# Nanobody contacts on a MoaD/ThiS family protein

The target is a MoaD/ThiS family protein from Micrococcales; the sequence shown may be one domain of it.

Target sequence: MDGTTTLTVRYFAAASASADCEQEVLTVPAAPTVGHVTAAVLAAHPGLEALLALCSVLADGRLLRDPDAPLDGATTVDVLPPFAGG

Starting nanobody, numbered sequentially from its first residue: QVQLVESGGGLAKPGGSLRLSCVATGTLSNVHYRGWYRQAPGKDRELVAEIRSLGITNYADSVKGRFTISRDDAKNAVYLQMSDLKSEDTAVYYCNIGIIYFRDGTPLAEEYWGQGTRVTVSS

A model of the two together, with the target as the first chain:
């Protein structure tokens, strides 16, 4: 078994604008965590670092709650910038 | 319908402590944002502390080292431990919780605000 898999990553609003990309396929380690995905996103789009720290990450529509959270077989990841606070 | 119930405010002396609590009625999913804001008389509402979906916290400079935000995901609750209170901390404190939901495959956000709990710090 190879040690990698692919995910479709979708970027919304400011994240899409900063990445100059609405969606793409990224390669990550097999059985990936949120941390693996965010590292792959940052490698592909270094300019996203500051914004990505504020974003919510959803795997197949489920909000991931910490960097070690596994994607549990999800194939699509959504990157959503903050909607508002205050 | 979801409502936020705030508690823990009241009167404190300088140097004292208070713990604010904010608990949602019912069950919330995809909570991506938890924050505490405050508003002193004649001032704009300001961010005090926040915790994002992945656990990253942020604090206003004026409260760093004195206040700590925390959460309990099982209760959809957020807390603010306030220590070394100062007269400048006198304000009404508001809880803010944000969720993400999907409509026709599109992610949308909804925010909930508490009614506020008063904190008064005086000698």
């Amino acid at each position: 078994m190879d040690g990698t898999t692919t995910l479709t990553v979708r970027y919304f609003a400011a994240a899409s604008a900063s990445a100059d990309c609405e969606q793409e396929v990224l390669t990550v380690p097999a059985a990936p965590t949120v941390g693996h995905v965010t590292a792959a996103v940052l490698a592909a789009h270094p300019g996203l670092e500051a914004l990505l720290a504020l974003c919510s990450v959803l795997a197949d529509g489920r909000l991931l709650r910490d960097p070690d959270a596994p994607l549990d077989g999800a194939t699509t990841v959504d990157v959503l910038p903050p909607f508002a606070g205050g | 319908q979801v409502q936020l119930v705030e508690s823990g405010g009241g009167l404190a002396k300088p140097g004292g402590s208070l713990r604010l609590s904010c608990v949602a009625t019912g069950t919330l999913s995809n909570v991506h944002y938890r924050g505490w804001y405050r508003q002193a008389p004649g001032k704009d509402r300001e961010l005090v502390a926040e915790i994002r979906s992945l656990g990253i916290t942020n604090y206003a400079d004026s409260v760093k080292g004195r206040f700590t935000i925390s959460r309990d995901d099982a209760k959809n609750a957020v807390y603010l431990q306030m220590s070394d209170l100062k007269s400048e901390d006198t304000a009404v404190y508001y809880c803010n919780i944000g969720i993400i939901y999907f409509r026709d495959g599109t992610p949308l956000a909804e925010e909930y605000w508490g009614q506020g709990t008063r904190v008064t710090v005086s000698s």

Every structure and every outcome below is a computed prediction, and none of it has been measured in a laboratory.

## CDR3 against Leu58 and Phe83

The first design carries two changes, p.Tyr33Ser in CDR1 and p.Phe102Leu in CDR3. Together they are predicted to weaken binding, so the starting design stays the best so far. In the starting model, the binder's Tyr33 has no lasting contact with the target, while its Phe102 lies against the target's Leu58 and Gly61. The new model is too uncertain to show where Ser33 and Leu102 settle. Leucine is still hydrophobic but lacks the flat aromatic ring, which may matter at 102. The pair is not separated here, so neither change can be blamed alone.

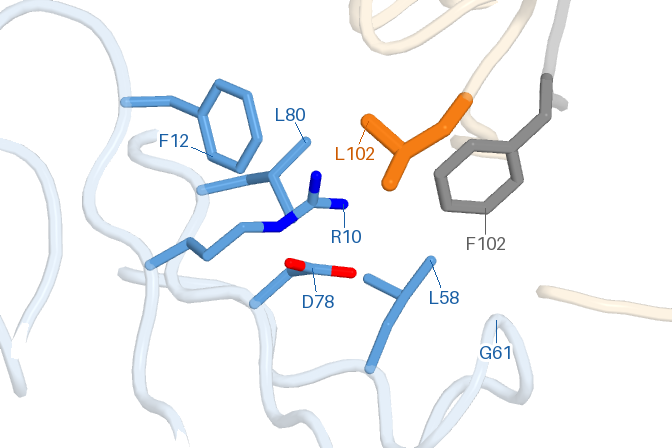
Close-up of p.Phe102Leu, with the old side chain in gray, the new one in orange, and the target's Arg10, Phe12, Leu58, Gly61, Asp78 and Leu80 in blue. Throughout, dashed lines are the polar contacts of just the one model drawn; the discussion ignores those that don't recur across predictions.

The next design takes p.Ala109Met and p.Glu111Ile, both in CDR3. The combination is computed to be unfavorable, and the best design so far is unchanged. Before the changes, the binder's Ala109 touches the target's Phe83, and its Glu111 only grazes Ala84 and Gly85. The new side chains cannot be placed reliably. Methionine and isoleucine are both hydrophobic and could in principle suit Phe83, so the old contacts do not explain the loss, nor do they show which change causes it.

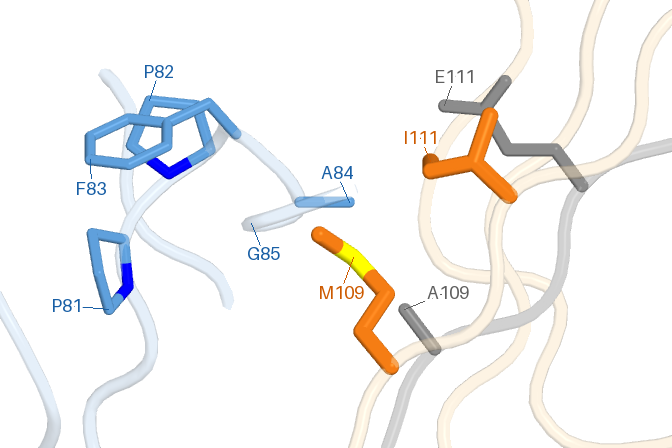
Close-up of p.Ala109Met and p.Glu111Ile, with the target's Pro81, Pro82, Phe83, Ala84 and Gly85.

## CDR1 and CDR2 beside Leu63 and Arg65

Now CDR1 takes p.Tyr33Lys and CDR2 takes p.Ser53Thr. Predicted affinity decreases, and the best design so far remains the starting one. The binder's Tyr33 again has no steady partner to lose, and its Ser53 rests on the target's Leu63. No trustworthy placement emerges for Lys33 or Thr53. Serine to threonine is a small step, whereas lysine brings a positive charge to position 33; that charge may be the greater disturbance, but the paired test cannot confirm it.

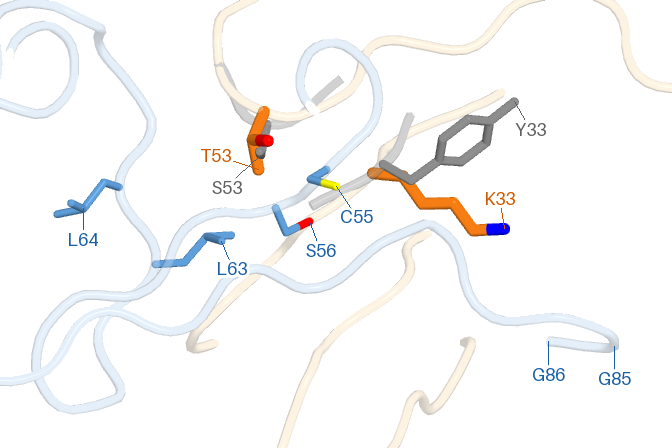
Close-up of p.Ser53Thr and p.Tyr33Lys, with the target's Cys55, Ser56, Leu63, Leu64, Gly85 and Gly86.

The same two loops change again, with p.Asn30Asp in CDR1 and p.Leu54Tyr in CDR2. Predicted binding is weaker, and the design is not carried forward. The side chain of the binder's Asn30 hydrogen-bonds to the backbone of the target's Gly61 and Leu63, and also rests on Leu63. The binder's Leu54 touches the target's Val34, Arg65 and Asp66. None of these contacts can be confirmed in the new model. Aspartate puts a negative charge where a neutral amide was, and tyrosine adds a polar hydroxyl beside Val34. Either could contribute to the loss.

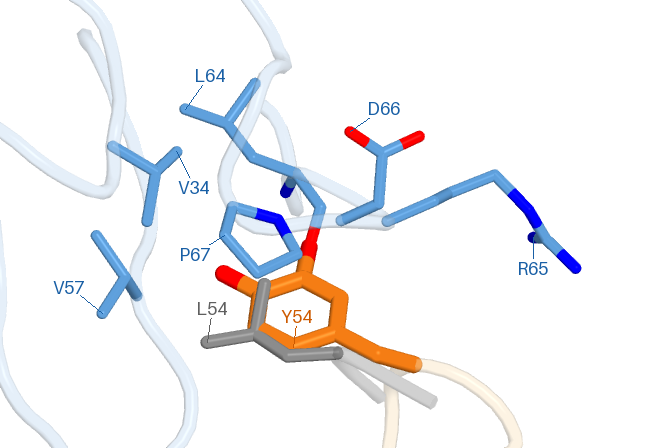
Close-up of p.Leu54Tyr, with the target's Val34, Val57, Leu64, Arg65, Asp66 and Pro67.

## CDR2 at Leu54 and Pro82, CDR3 at Arg10

This design combines p.Arg52Tyr in CDR2 with p.Gly105Asn in CDR3. The pair is predicted to improve binding, and it becomes the best design so far. The binder's Arg52 only skims the target's Leu54 and Pro82, while Tyr52 settles firmly against both. An aromatic ring probably suits this hydrophobic pair better than a charged, flexible chain does. At 105, glycine merely brushes the target's Arg10, whereas the backbone of Asn105 forms a hydrogen bond to it. Because the changes arrive together, their separate shares are unknown.

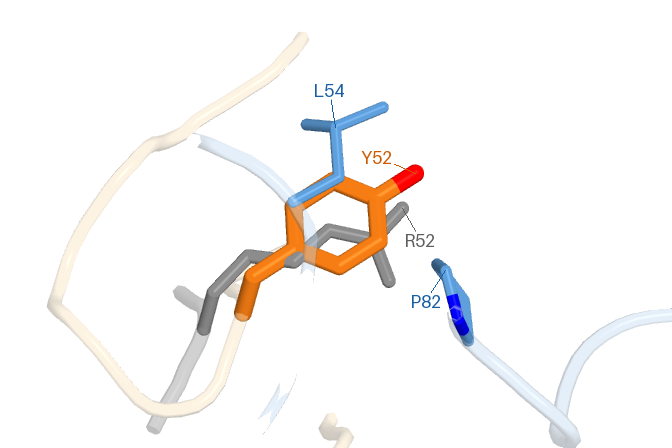
Close-up of p.Arg52Tyr, with the target's Leu54 and Pro82.

## CDR2 around Val34 and Arg65

Position 54 changes once more, in p.Leu54Trp, alongside p.Gly98Tyr in CDR3. The result is computed to be strongly unfavorable, and the best design so far keeps Leu54 and Gly98. Leu54 of the binder touches the target's Val34, Arg65 and Asp66; Gly98 has no steady contact. The new model leaves both replacements without a dependable position. Both are much bulkier than the residues they replace, so crowding is a reasonable suspicion, though the test does not say at which site.

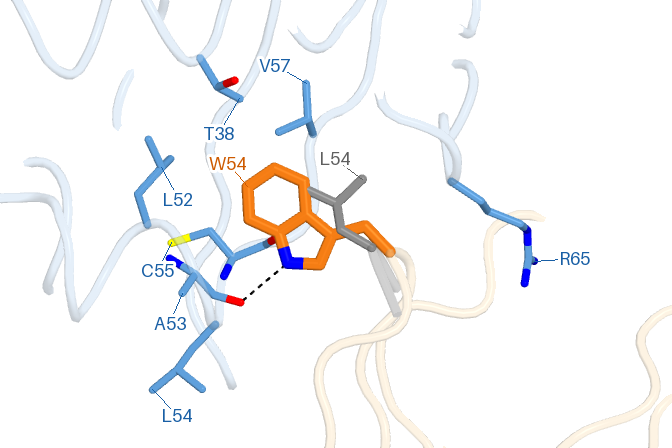
Close-up of p.Leu54Trp, with the target's Thr38, Leu52, Ala53, Leu54, Cys55, Val57 and Arg65.

A single change, p.Leu54Val, tests the same CDR2 position in isolation. Predicted affinity decreases greatly, and leucine is retained. The starting contacts are again the target's Val34, Arg65 and Asp66, and the new model cannot show which of them valine keeps. Valine is just as hydrophobic in character but shorter, so the likely problem is lost reach. Here the loss can be assigned to position 54 itself.

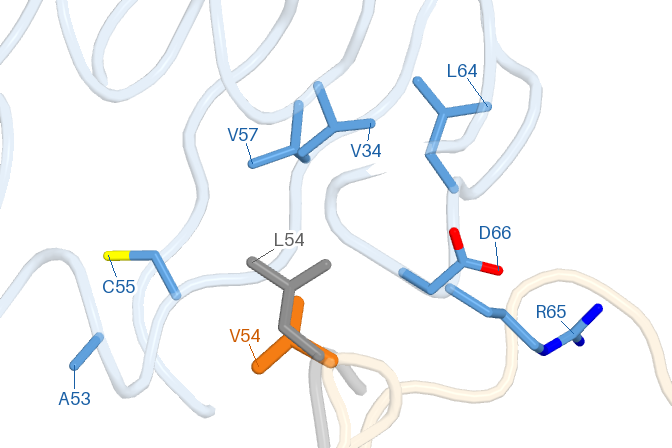
Close-up of p.Leu54Val, the variant laid onto the earlier design's pose, with the target's Val34, Ala53, Cys55, Val57, Leu64, Arg65 and Asp66.

## CDR1 and CDR2 near Ser56 and Pro82

Next comes p.His32Glu, a lone change in CDR1. It is predicted to weaken binding severely, and His32 stays. In the best design so far, the binder's His32 hydrogen-bonds to the target's Ser56 and lies against Leu63 and Pro82. No reliable position is found for Glu32. Glutamate is negatively charged and has no ring, which probably makes it a poor replacement beside a leucine and a proline.

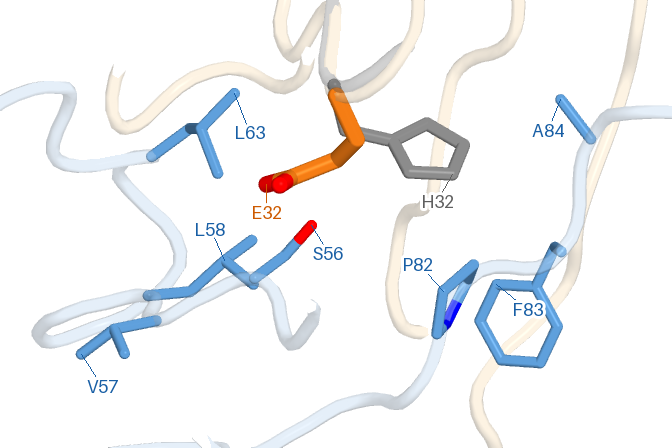
Close-up of p.His32Glu, the variant laid onto the earlier design's pose, with the target's Ser56, Val57, Leu58, Leu63, Pro82, Phe83 and Ala84.

In CDR2, p.Tyr52Asp is also made alone. Predicted binding is far weaker, and the best design so far holds on to Tyr52. That tyrosine rests on the target's Leu54 and Pro82, and the model gives no dependable view of Asp52 in its place. Aspartate is small, charged and without a ring, so it can offer little to two hydrophobic neighbors. With nothing else altered, the predicted loss belongs to this position.

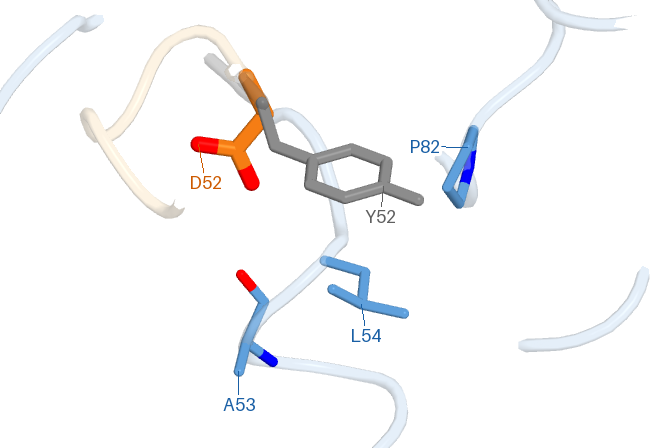
Close-up of p.Tyr52Asp, the variant laid onto the earlier design's pose, with the target's Ala53, Leu54 and Pro82.

The same position takes proline in p.Tyr52Pro, paired with p.Tyr33Phe in CDR1. This design is computed to be highly unfavorable and is set aside. The binder's Tyr33 has no steady contact before the change, while Tyr52 has its two hydrophobic partners, the target's Leu54 and Pro82. Neither new residue is placed with confidence. Proline is hydrophobic but much smaller than tyrosine, and it also restricts the backbone, so loss of the ring's contacts is a likely factor. The contribution of Phe33 remains open.

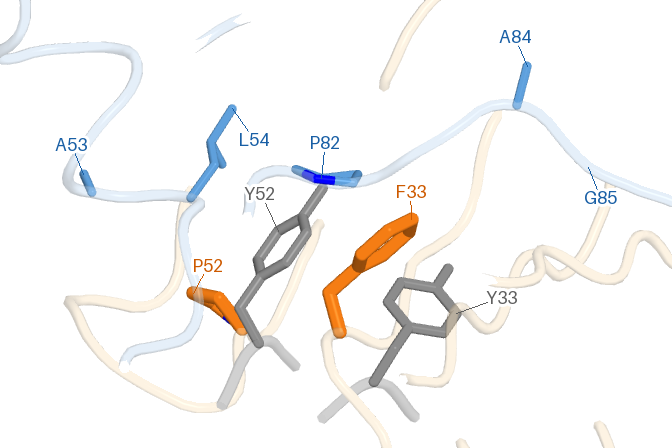
Close-up of p.Tyr52Pro and p.Tyr33Phe, with the target's Ala53, Leu54, Pro82, Ala84 and Gly85.

## CDR3 around Gly61 and Asp78

The CDR3 change p.Phe102Tyr stands alone. Predicted affinity increases, and this becomes the best design so far. The binder's Phe102 lies against the target's Leu58 and Gly61. Tyr102 keeps both contacts, and also touches the target's Asp78 and hydrogen-bonds to it. The two side chains differ only by a hydroxyl group, so the likely gain is a polar partner for Asp78 at no cost to the aromatic surface. As a single change, it gets the credit directly.

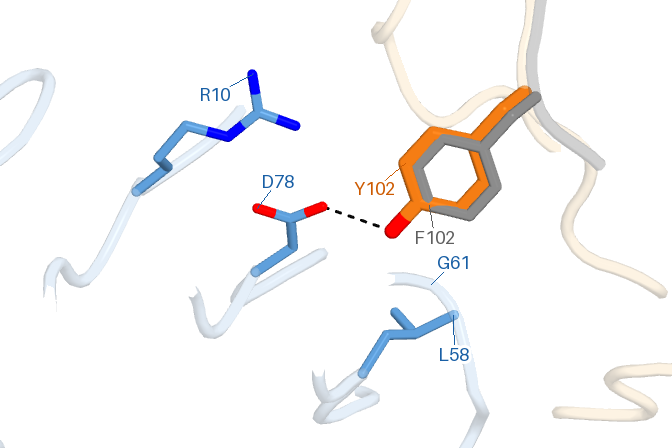
Close-up of p.Phe102Tyr, with the target's Arg10, Leu58, Gly61 and Asp78.

Position 102 changes again in p.Tyr102Pro, this time with p.Val31Ile in CDR1. The pair is predicted to impair binding, and Tyr102 and Val31 are kept. Pro102 only brushes the target's Gly61, losing Leu58 and both interactions with Asp78. In CDR1, the backbones of Ile31 and Ser29 gain hydrogen bonds to the target's Arg65, but the side chain of Asn30 loses its bonds to the backbone of Gly61 and Leu63, and Ser53 leaves Leu63. Proline has neither ring nor hydroxyl, which fits the losses at 102, though the shifts in CDR1 may also count.

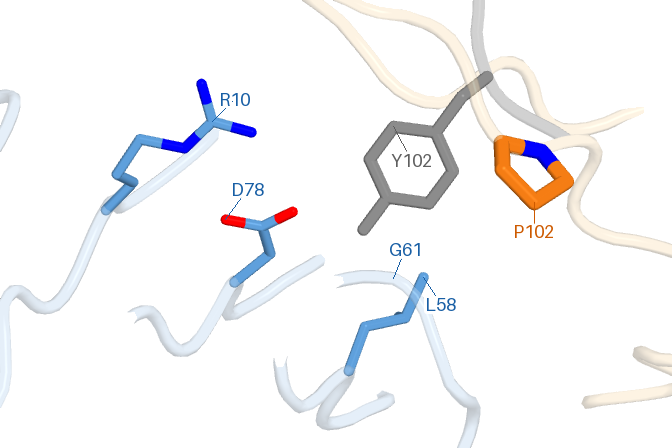
Close-up of p.Tyr102Pro, with the target's Arg10, Leu58, Gly61 and Asp78.

## CDR2 and CDR3 on either side

One change in each loop makes up the next design, p.Leu54Phe in CDR2 and p.Ala109Tyr in CDR3. Together they are predicted to strengthen binding, and they define the best design so far. The binder's Phe54 keeps the target's Val34 and Arg65 and adds Val57. Ala109 has no steady contact beforehand; Tyr109 lies against the target's Leu80 and Phe83, and its side chain hydrogen-bonds to the backbone of Pro81. Two larger aromatic side chains probably cover more hydrophobic surface.

Not everything improves. Val31 gains a backbone hydrogen bond to the target's Arg65, but His32 loses its bond to Ser56, Ser53 leaves Leu63, and the binder's Arg71 now sits near the like-charged Arg65. The overall gain belongs to the pair, not to either change.

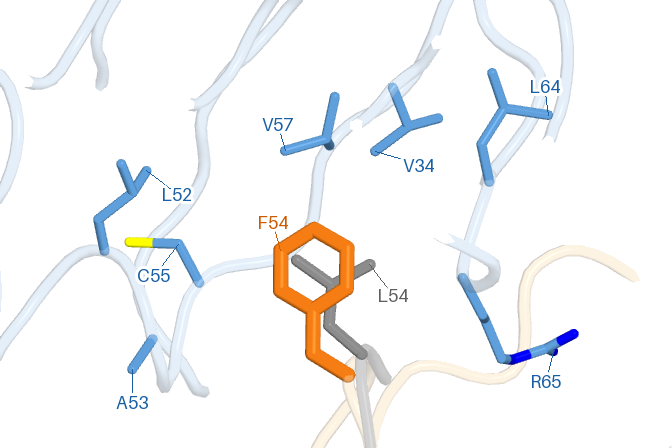
Close-up of p.Leu54Phe, with the target's Val34, Leu52, Ala53, Cys55, Val57, Leu64 and Arg65.

The following design has p.His32Leu in CDR1 and p.Tyr109Ala in CDR3. Predicted binding is much weaker, and both original residues remain. The binder's His32 now touches the target's Phe83, close to Tyr109, which has its contacts with Leu80 and Phe83 and its bond to the backbone of Pro81. The new model does not settle on a clear arrangement. Alanine is too small to replace the surface of tyrosine, a probable part of the loss, but the effect of Leu32 is not isolated.

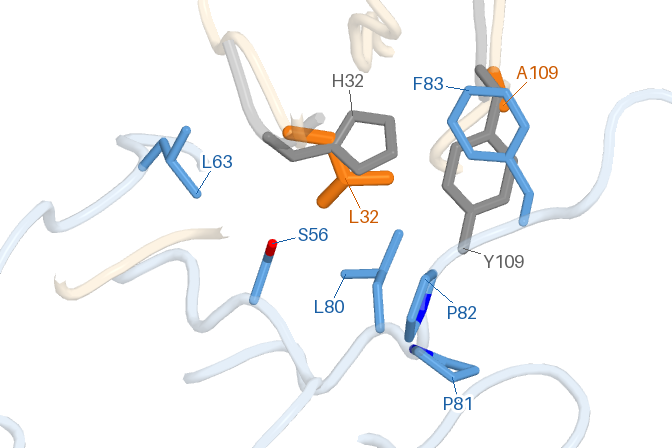
Close-up of p.His32Leu and p.Tyr109Ala, with the target's Ser56, Leu63, Leu80, Pro81, Pro82 and Phe83.

Here p.Ile56Phe in CDR2 joins p.Tyr102His in CDR3. The two are computed to be very unfavorable, and the best design so far is untouched. The binder's Ile56 rests on the target's Ala53 and Leu54, but Phe56 touches Arg62 instead. His102 has no lasting contact, so all those of Tyr102 with Leu58, Gly61 and Asp78 are gone. The whole binder adopts a different pose, which means these are not simple local swaps. The contacts cannot say which change drives the shift.

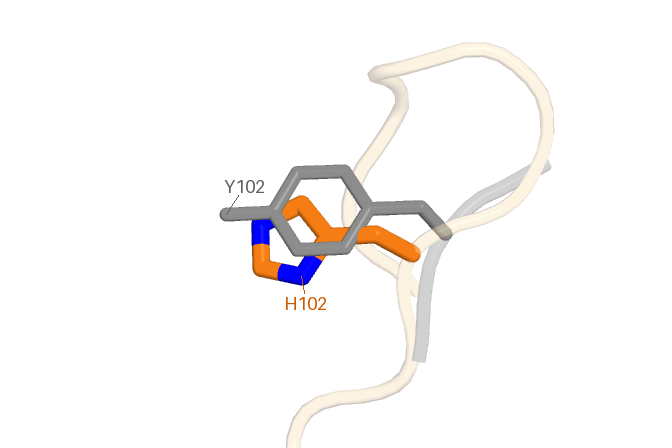
Close-up of p.Tyr102His, the old binder laid onto the new pose, with no target residue close enough to be drawn.

Two tyrosines change in p.Tyr52Arg and p.Tyr109Ser, in CDR2 and CDR3. Predicted affinity decreases, so both tyrosines stay. Arg52 only skims the target's Pro82 and loses Leu54; Ser109 barely reaches Phe83 and loses Leu80 and the bond to Pro81. Elsewhere, His32 gains Leu63 and Phe54 gains Asp66, while Val31 loses its bond to Arg65, Ser53 loses Ser56 and Ile56 loses Ala53. The likely cause is shared: two aromatic rings give way to polar side chains beside hydrophobic target residues.

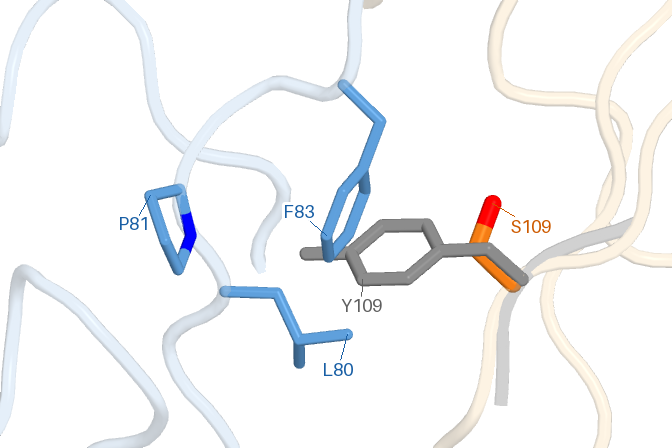
Close-up of p.Tyr109Ser, with the target's Leu80, Pro81 and Phe83.

## CDR3 and CDR2 at the Pro82 loop

Position 109 is now tested alone, with p.Tyr109Met. Predicted binding is about the same, and the best design so far keeps its tyrosine. Met109 still lies against the target's Leu80 and Phe83 and adds Pro82, but the hydrogen bond to the backbone of Pro81 disappears. A long hydrophobic side chain seems able to make up for the missing polar contact. The earlier methionine at 109 came with p.Glu111Ile and in a different background, so the two results need not conflict.

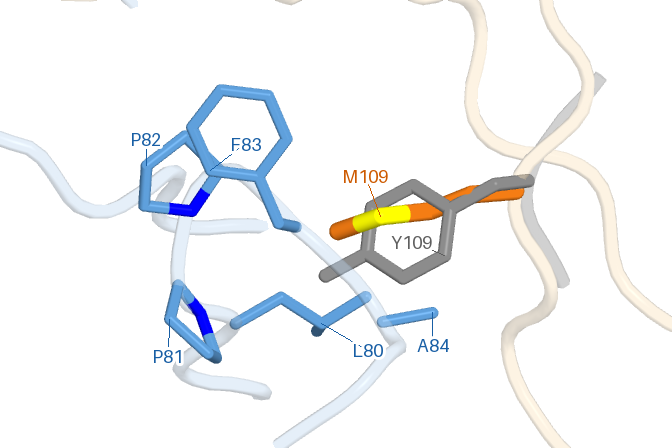
Close-up of p.Tyr109Met, with the target's Leu80, Pro81, Pro82, Phe83 and Ala84.

Neighboring CDR2 positions change in p.Tyr52Trp and p.Ser53Phe. The pair is predicted to weaken binding drastically and is not kept. Trp52 keeps the target's Pro82 and adds Phe83 and Ala84, but loses Leu54. Ser53 gives up its hydrogen bond and contact with Ser56, and Phe53 lies against Leu63, Leu64 and Arg65 instead. Val31 also loses its backbone bond to Arg65. The new contacts are plentiful, so their number cannot explain the result; two bulky neighbors may simply disturb the loop's fit.

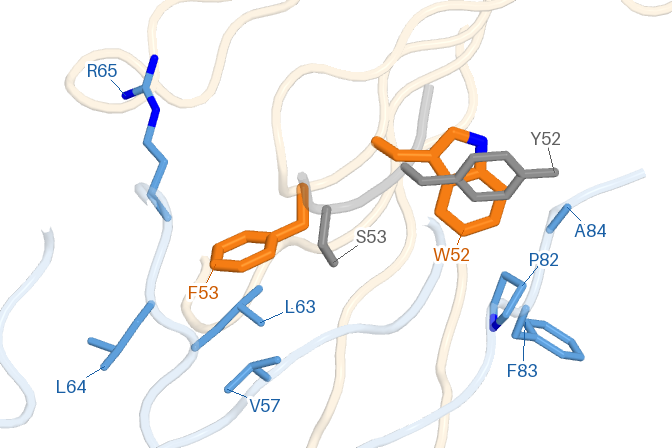
Close-up of p.Ser53Phe and p.Tyr52Trp, with the target's Val57, Leu63, Leu64, Arg65, Pro82, Phe83 and Ala84.

Finally for CDR3, p.Tyr102Pro is made by itself. It is computed to be markedly unfavorable, and Tyr102 stays. Pro102 still touches the target's Gly61 but loses Leu58 and both the contact and the hydrogen bond with Asp78. His32 gains Pro82, which evidently does not compensate in the prediction. Without a ring or hydroxyl, proline cannot replace what tyrosine offers, and this time no second change clouds the reading.

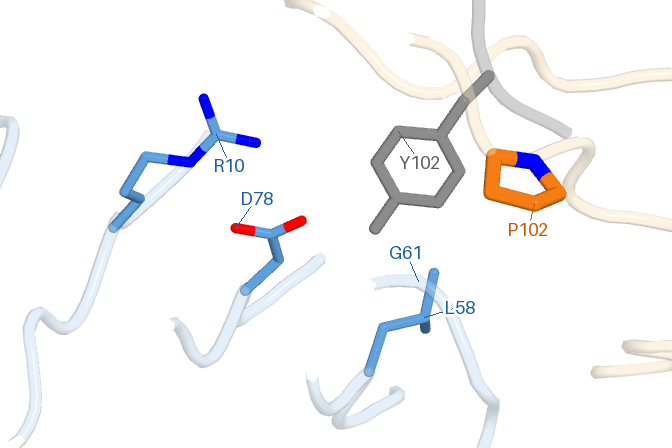
Close-up of p.Tyr102Pro, with the target's Arg10, Leu58, Gly61 and Asp78.

## The complete interface

The best design overall combines p.Arg52Tyr, p.Gly105Asn, p.Phe102Tyr, p.Leu54Phe and p.Ala109Tyr: QVQLVESGGGLAKPGGSLRLSCVATGTLSNVHYRGWYRQAPGKDRELVAEIYSFGITNYADSVKGRFTISRDDAKNAVYLQMSDLKSEDTAVYYCNIGIIYYRDNTPLYEEYWGQGTRVTVSS

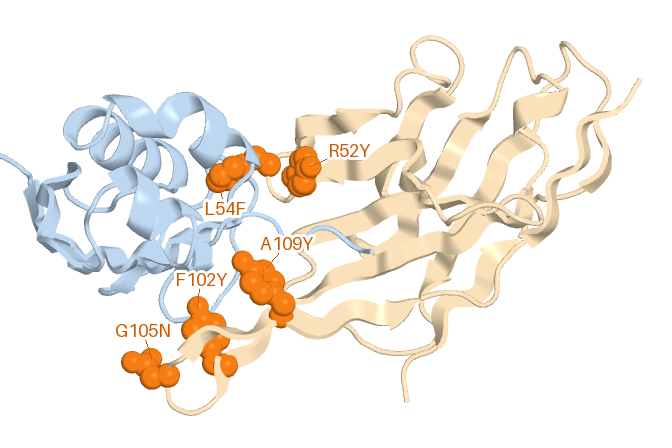
The whole final complex, with the target in pale blue, the binder in pale orange, and the side chains that differ from the start as orange spheres.

Its predicted binding is far stronger than that of the starting design, although the modelled interface deserves only moderate confidence.

## What this target wants from a binder

The predictions favor an aromatic side chain at 102 that also carries a hydroxyl. Tyrosine meets the target's Leu58, Gly61 and Asp78, and both its gain over phenylalanine and its loss to proline are seen in single changes. Leucine and histidine also do poorly there, though only in pairs.

At 52, tyrosine suits the target's Leu54 and Pro82. Aspartate alone is strongly disfavored; arginine, proline and tryptophan appear only in weaker pairs. At 54, the side chain should be hydrophobic and long enough to reach Val34 and Arg65. Valine alone falls short, phenylalanine belongs to a favorable pair, and tyrosine and tryptophan remain doubtful because each was tested with a partner. At 109, a large side chain against Leu80 and Phe83 is favored, and tyrosine and methionine are nearly equal. Alanine and serine fare worse in pairs.

In CDR1, His32 should not become glutamate, and Asn30 is worth keeping for its bonds to the backbone of Gly61 and Leu63, though its one replacement was not isolated. Asn105 is a reasonable choice near Arg10, with its own share unproven. Other contacts, such as those of Ile100, Pro107 and Trp113, are untested, so their importance is only inferred from the model. The main things to avoid are small or charged side chains at the hydrophobic contacts, and extra bulk in CDR2 added on the assumption that more contact always means stronger predicted binding.